The target was the serine/threonine-protein kinase RsbW from Saccharopolyspora.

Target sequence: MTEGAAASPEESTVVEIRIAARPGQLPVLRAVVGDLAMRSDFDVDAIADLRLAVEEACASLVQLAQPGSWLSCQLSSDAVQFAMTAEVESADGAGPRTDTFSWRVLTALADKVSTEVVAVHPGSDHLVRIELIKTRTVGP

Starting minibinder sequence: PDEEREEVIEALPELGSPAQVEAFARYLRKRGFDDAFRLDVLRRLLERTSNPEIREILEQEIEEIEERERRRQ

Co-folded model of the target and the binder:
Amino acid sequence: MTEGAAASPEESTVVEIRIAARPGQLPVLRAVVGDLAMRSDFDVDAIADLRLAVEEACASLVQLAQPGSWLSCQLSSDAVQFAMTAEVESADGAGPRTDTFSWRVLTALADKVSTEVVAVHPGSDHLVRIELIKTRTVGP
Amino acid sequence: PDEEREEVIEALPELGSPAQVEAFARYLRKRGFDDAFRLDVLRRLLERTSNPEIREILEQEIEEIEERERRRQ
Repeated sequence: MTEGAAASPEESTVVEIRIAARPGQLPVLRAVVGDLAMRSDFDVDAIADLRLAVEEACASLVQLAQPGSWLSCQLSSDAVQFAMTAEVESADGAGPRTDTFSWRVLTALADKVSTEVVAVHPGSDHLVRIELIKTRTVGP
Repeated sequence: PDEEREEVIEALPELGSPAQVEAFARYLRKRGFDDAFRLDVLRRLLERTSNPEIREILEQEIEEIEERERRRQ
């Protein structure tokens, strides 16, 4: 019984994580991000940036999350880029504020950051989503 | 640049965790603020906190900047 483990490690790796939407759970996510980026040969500086960017993005989502709910993350990494899509369920339809200094710091540590808010029902809960991409720097 | 410097100063009270301070220090470097401004900001943060993890981050960043300045002289 050989699962996808026979697939080449240099292609891509996808991980889905669901953790409680609480600040104390973010170190688990940060550890996974570090491992994925290292496996895709991101340099030490880029890995440090990614870990901090992911933590900041997810911390902002956790602040918006319904009490007792989940933070769901899809992480992928390959020879070209690292990507995260994270989401929470929120009663607040405004989503993360993108005119803040924290958002500016986030966009300086990653290459692309975007957000989306999708109403689950009119006048009720929303799905608040952040997408984050860091392109792998290829040196000579 | 003057507007961005003001935004940096105004944001300092919002930095409450070691991760936020580390991200901020990296932001200052990546945005290319001059060393005098970076040192001023980092020292202001150092004066505001008793958290040993945050102080270590700040002290390491300040030392890196000061070491680079010594090499230029």

All structures and binding outcomes described here were computed, not measured.

## Variant 1: position 11

Ala11Gly, in helix 1 of the binder, was predicted to be advantageous relative to the starting design. Alanine had packed against the target's Phe101, whereas glycine only grazed it. The binder's Glu14, however, now packed against Phe101 and hydrogen-bonded to its backbone, and Glu7 gained packing against the target's Arg104. A salt bridge from the binder's Arg29 to the target's Asp45 was lost. Removing the methyl group may have let helix 1 settle more closely around Phe101. Gly11 was carried forward.

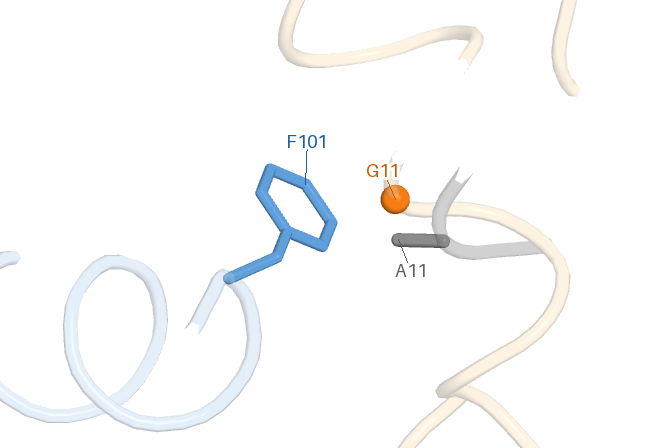
Ala11Gly beside the target's Phe101, with the old side chain in gray, the new residue in orange and the target in blue. Each close-up shows one of several predicted models, with close polar atoms joined by dashes; the text goes by what most predictions agree on, which may be fewer bonds.

## Variant 2: position 27

The calculation strongly disfavored Tyr27Gly, in helix 2, against the best design so far. The tyrosine had rested on a patch formed by the target's Phe101, Arg104, Val105 and Ala108, and without it the model could not place the binder reliably. Glycine probably left this largely nonpolar surface uncovered and may also have weakened the helix. Tyr27 was kept.

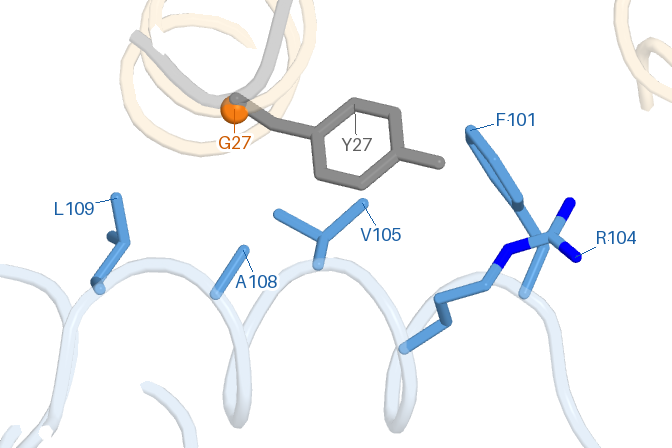
Tyr27Gly, overlaid on the earlier design's pose, with the target's Phe101, Arg104, Val105, Ala108 and Leu109.

## Variant 3: position 7

Glu7Tyr, in helix 1, was predicted to be tolerated, leaving the design about level with the best so far. Glutamate had both packed against the target's Arg104 and formed a salt bridge with it. Tyrosine gave up the bridge but packed against Arg104 and Phe101, while the binder's Gln20 gained contact with the target's Glu56. Aromatic packing may have offset the lost charge pair. The substitution was not retained.

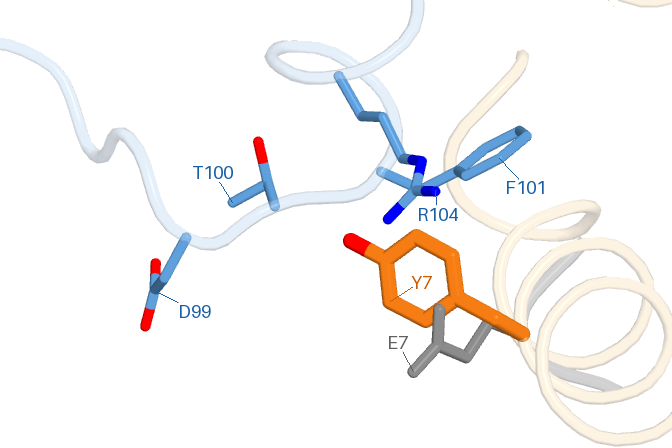
Glu7Tyr with the target's Asp99, Thr100, Phe101 and Arg104.

## Variant 4: positions 19, 27 and 50

Ala19His + Tyr27Phe + Ser50Glu made the design more likely to bind, by the model. In helix 2, Ala19 had touched only the target's Glu55; histidine kept that contact and also reached Glu56, packing against it and forming a hydrogen bond. Phe27 covered the same target patch as tyrosine, suggesting that the ring mattered and the hydroxyl was dispensable. Position 50, in a loop, had no lasting contact with the target in either form.

Elsewhere, the binder's Glu7 and Lys30 lost packing against the target's Arg104 and Leu109, respectively, and its Arg31 came near the like-charged Arg104. The new histidine contacts offered a plausible source of the gain, but no substitution was tested alone. All three entered the best design so far.

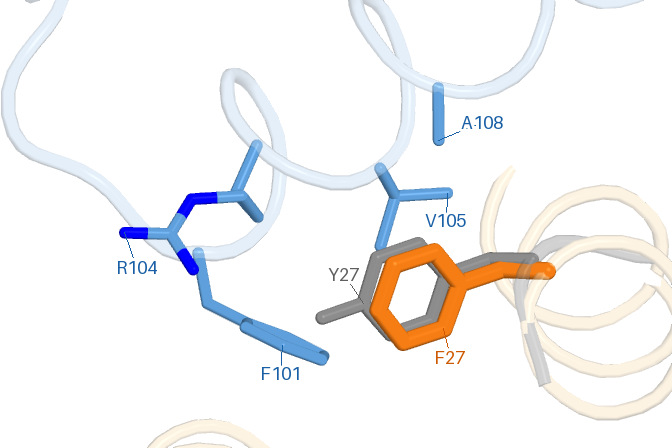
Tyr27Phe with the target's Phe101, Arg104, Val105 and Ala108.

## Variant 5: positions 7 and 26

Glu7Gln + Arg26Tyr was predicted to be severely damaging, and no dependable binding arrangement emerged. The binder's Arg26, in helix 2, had formed salt bridges with the target's Asp45 and Asp49, hydrogen-bonded to the Asp45 backbone and packed against Ala48 and Leu52. Tyrosine could not supply the positive charge suited to this acidic site. Glutamine likewise removed the charge that had paired Glu7 with the target's Arg104. Since variant 3 had tolerated the loss of that bridge, Arg26Tyr was the likelier cause, although it was not isolated. Both substitutions were dropped.

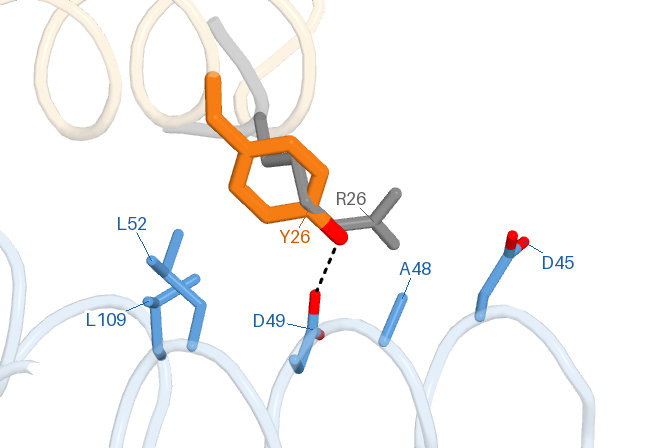
Arg26Tyr with the target's Asp45, Ala48, Asp49, Leu52 and Leu109.

## Variant 6: positions 14, 20 and 23

With Glu14Asp + Gln20Arg + Ala23Thr, the design was far less likely to bind, by the model. At the end of helix 1, Glu14 had packed against the target's Thr100 and Phe101 and hydrogen-bonded to the backbone of Phe101 and Ser102 and to the Ser102 side chain. Aspartate, one methylene shorter, maintained none of these contacts, suggesting that reach mattered as well as charge.

In helix 2, Arg20 replaced glutamine's hydrogen bond and packing with a salt bridge to the target's Glu56. Thr23 only brushed the target's Leu52, Val105 and Leu109, whereas alanine had packed against Leu52. The binder's His19 shifted from Glu56 toward Leu52 and Glu55, its Leu15 left Phe101, and its Arg26 gained contact with Leu109. The new salt bridge evidently did not compensate for this rearrangement, and the variant was discarded.

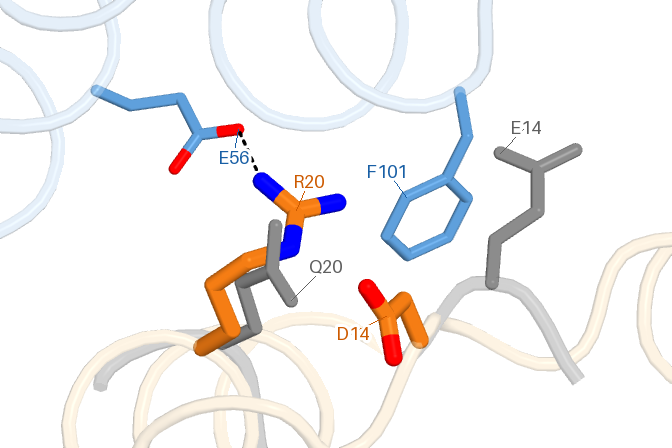
Glu14Asp and Gln20Arg with the target's Glu56 and Phe101, the earlier binder overlaid on the new pose.

## Variant 7: position 47

The calculation was essentially indifferent to Glu47Ala. Neither residue at this helix 3 position made a sustained contact with the target, consistent with a site outside the interface. The best design so far stayed unchanged.

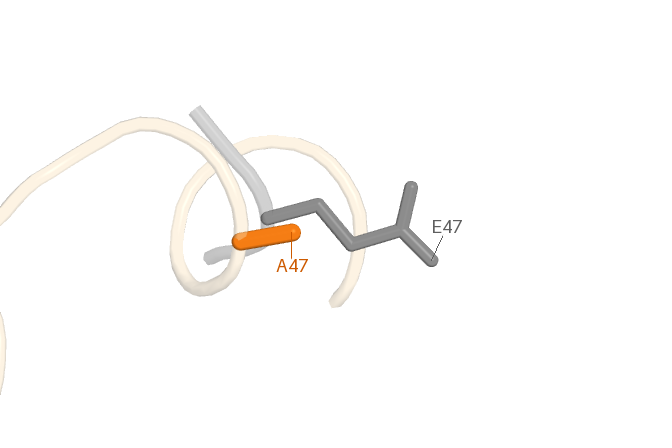
Glu47Ala, with no target residue near enough to be drawn.

## Variant 8: positions 22, 24 and 26

Glu22Met + Phe24Glu + Arg26Lys, all in helix 2, was heavily disfavored by the calculation, which found no reliable placement for the binder. Glu22 had packed against the target's Leu52, and Phe24 against its Phe101. Glutamate at position 24 would have brought a charge to a nonpolar contact. Lysine preserved the positive charge at position 26 but lacked arginine's broad guanidinium group, which can engage several acceptors, such as those of the target's Asp45 and Asp49. Either change could have contributed, and the effect of Met22 could not be separated. None was kept.

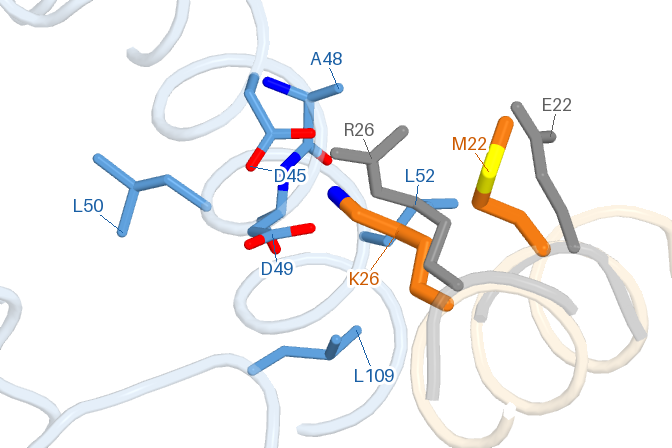
Arg26Lys and Glu22Met, overlaid on the earlier design's pose, with the target's Asp45, Ala48, Asp49, Leu50, Leu52 and Leu109.

## Variant 9: position 20

Gln20His, in helix 2, was predicted to be damaging. Like glutamine, histidine packed against the target's Glu56 and hydrogen-bonded to it, so the contacts did not explain the decline. Gln20 remained in place.

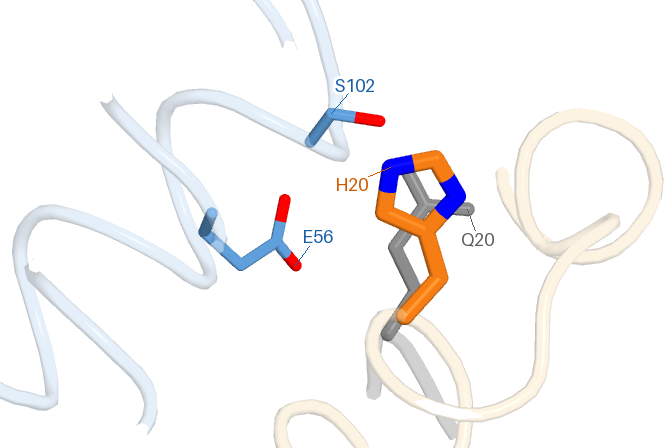
Gln20His with the target's Glu56 and Ser102.

## Variant 10: positions 7 and 27

Glu7Leu + Phe27Leu left the design much less likely to bind, by the model. Leu7 lost the salt bridge to the target's Arg104 and made only marginal contact with that residue and Phe101. Leu27 packed against Val105 alone, where phenylalanine had also covered Phe101, Arg104 and Ala108. The binder's Val8 lost its packing against Phe101, its Glu14 lost a hydrogen bond to the Ser102 side chain, and its Lys30 moved away from the target's like-charged Lys134. Leucine appeared to lack the breadth of the ring at position 27, though both substitutions may have loosened the interface. Neither was adopted.

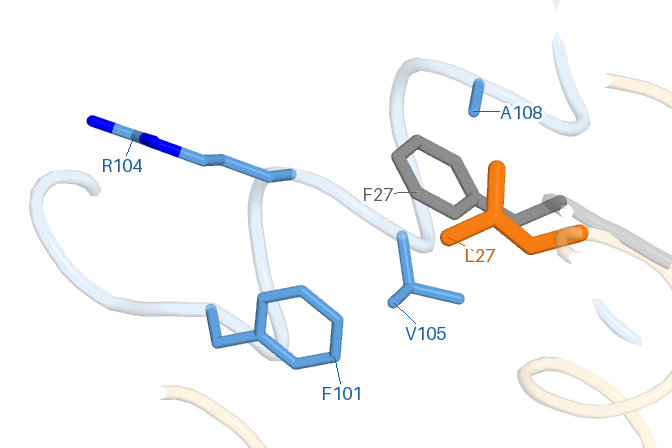
Phe27Leu with the target's Phe101, Arg104, Val105 and Ala108.

## Variant 11: positions 15 and 24

The calculation favored Leu15Met + Phe24Leu. In the loop after helix 1, Leu15 had packed against the target's Phe101, and the longer, more flexible methionine reached Ser102 as well. Leu24, in helix 2, preserved phenylalanine's contact with Phe101, so that contact did not require a ring. The binder's Glu7 also gained packing against Phe101, while its Lys30 lost a salt bridge to the target's Asp45. The pair may have fitted more snugly around Phe101, but their contributions were not separated. This variant became the best design so far.

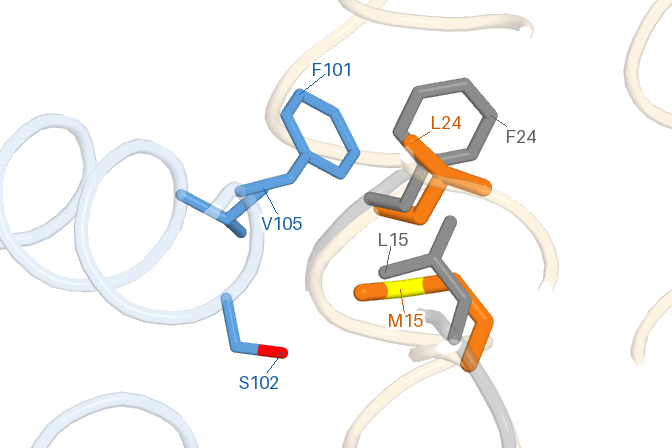
Leu15Met and Phe24Leu with the target's Phe101, Ser102 and Val105.

## Variant 12: positions 17, 41 and 59

Ser17Ala + Val41Ala + Glu59Gln was predicted to be tolerated, with no clear gain. These positions lay in a loop, helix 3 and helix 4, respectively, and none engaged the target consistently before or after substitution. The binder's Glu7 regained packing against the target's Arg104, to little apparent effect. The substitutions were not carried forward.

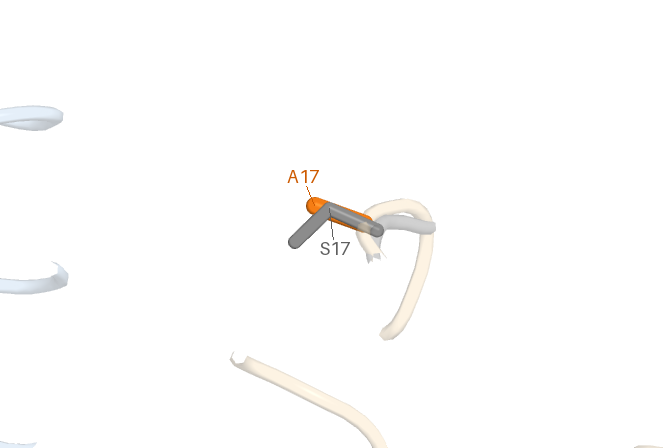
Ser17Ala, with no target residue close enough to show.

## Variant 13: positions 47 and 49

Glu47Ala + Thr49Glu was about as likely to bind, by the model, as the best design so far. Both sites, in helix 3 and the following loop, stayed without lasting target contacts. The binder's Glu7 packed against the target's Arg104 and its Lys30 recovered the salt bridge to Asp45, but these additions brought no evident benefit. The pair was set aside.

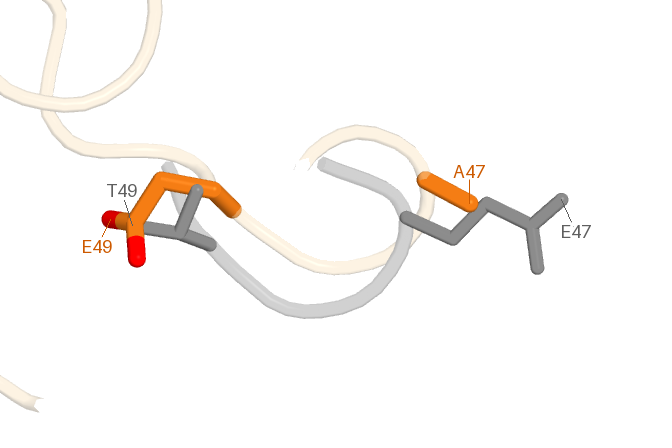
Glu47Ala and Thr49Glu, with no target residue within drawing distance.

## Variant 14: positions 38 and 60

Arg38Gln + Gln60Glu was neither favored nor disfavored by the calculation. The substitutions made helices 3 and 4 more negative at positions that had no persistent target contact. The bridge from the binder's Lys30 to the target's Asp45 reappeared here too, suggesting that it came and went with little consequence. Neither substitution was retained.

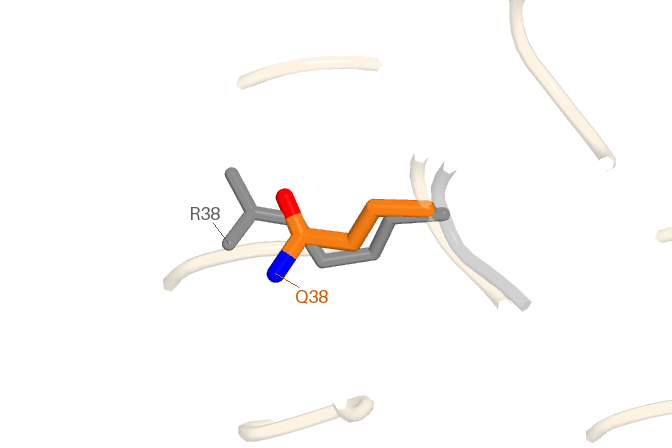
Arg38Gln, with no target residue near enough to appear.

## Variant 15: positions 23, 26 and 30

Ala23Leu + Arg26Met + Lys30Ile was predicted to be highly damaging, and the model gave no trustworthy arrangement of the complex. Along helix 2, Arg26 had paired with the target's Asp45 and Asp49, while Lys30 had paired with Asp49 and packed against it and Leu109. Methionine and isoleucine removed both positive charges facing these acids. Leucine may also have crowded the site where Ala23 met the target's Leu52. Any relief from removing a charge near the target's Lys134 appeared insufficient, and the variant was rejected.

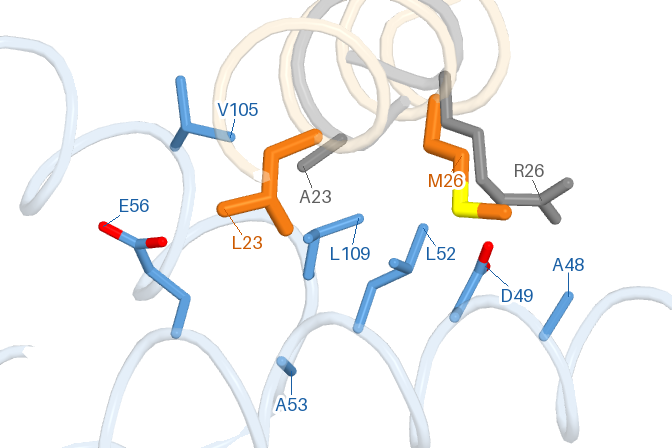
Arg26Met and Ala23Leu with the target's Ala48, Asp49, Leu52, Ala53, Glu56, Val105 and Leu109.

## Variant 16: positions 4 and 27

The calculation disfavored Glu4Asn + Phe27Leu. In helix 1, Glu4 had formed a salt bridge with the target's Arg104, whereas asparagine held no regular target contact. Leu27 only skimmed the target's Phe101, Val105 and Ala108, although the binder's Lys30 regained its bridge to Asp45. As in variant 10, leucine covered the patch poorly, but in both cases an acid facing Arg104 was also removed, leaving the cause shared or uncertain. The substitutions were dropped.

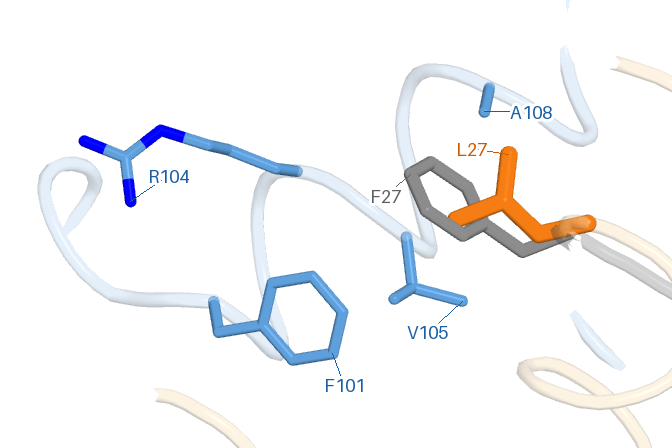
Phe27Leu beside the target's Phe101, Arg104, Val105 and Ala108.

## The resulting design

The best design overall was variant 11, carrying Ala11Gly + Leu15Met + Ala19His + Phe24Leu + Tyr27Phe + Ser50Glu. It was far more likely to bind, by the model, than the starting design, and its interface was predicted with confidence.

Final sequence: PDEEREEVIEGLPEMGSPHQVEALARFLRKRGFDDAFRLDVLRRLLERTENPEIREILEQEIEEIEERERRRQ

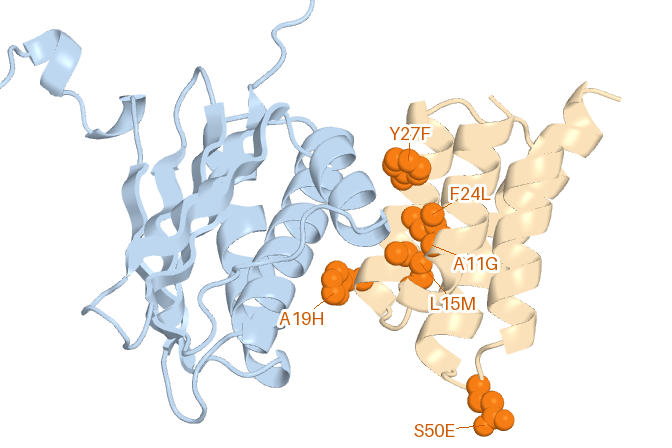
The whole final complex, with the target in pale blue, the binder in pale orange and the side chains that differ from the start as orange spheres.

## What the predictions favored

The interface was carried by binder helices 1 and 2 and their connecting loop. The predictions favored an aromatic ring at position 27 over the target's Phe101, Arg104, Val105 and Ala108, with nonpolar Val8, Met15 and Leu24 around Phe101 and glycine leaving room at position 11. Glu14 supplied the reach to hydrogen-bond at the target's Phe101 and Ser102. Glu4 and Glu7 complemented its Arg104, though tyrosine was tolerated at position 7.

Opposite the target's acidic residues, the favored designs had Arg26 and Lys30 at Asp45 and Asp49, and the hydrogen-bond donors His19 and Gln20 at Glu56, with a small Ala23 against Leu52.

The clearest substitutions to avoid, each tested alone, were Tyr27Gly and Gln20His. Combinations that replaced Arg26, put leucine at position 27, shortened Glu14, enlarged Ala23 or charged position 24 were also disfavored, though individual blame remained uncertain. Variants confined to positions away from the interface made little predicted difference.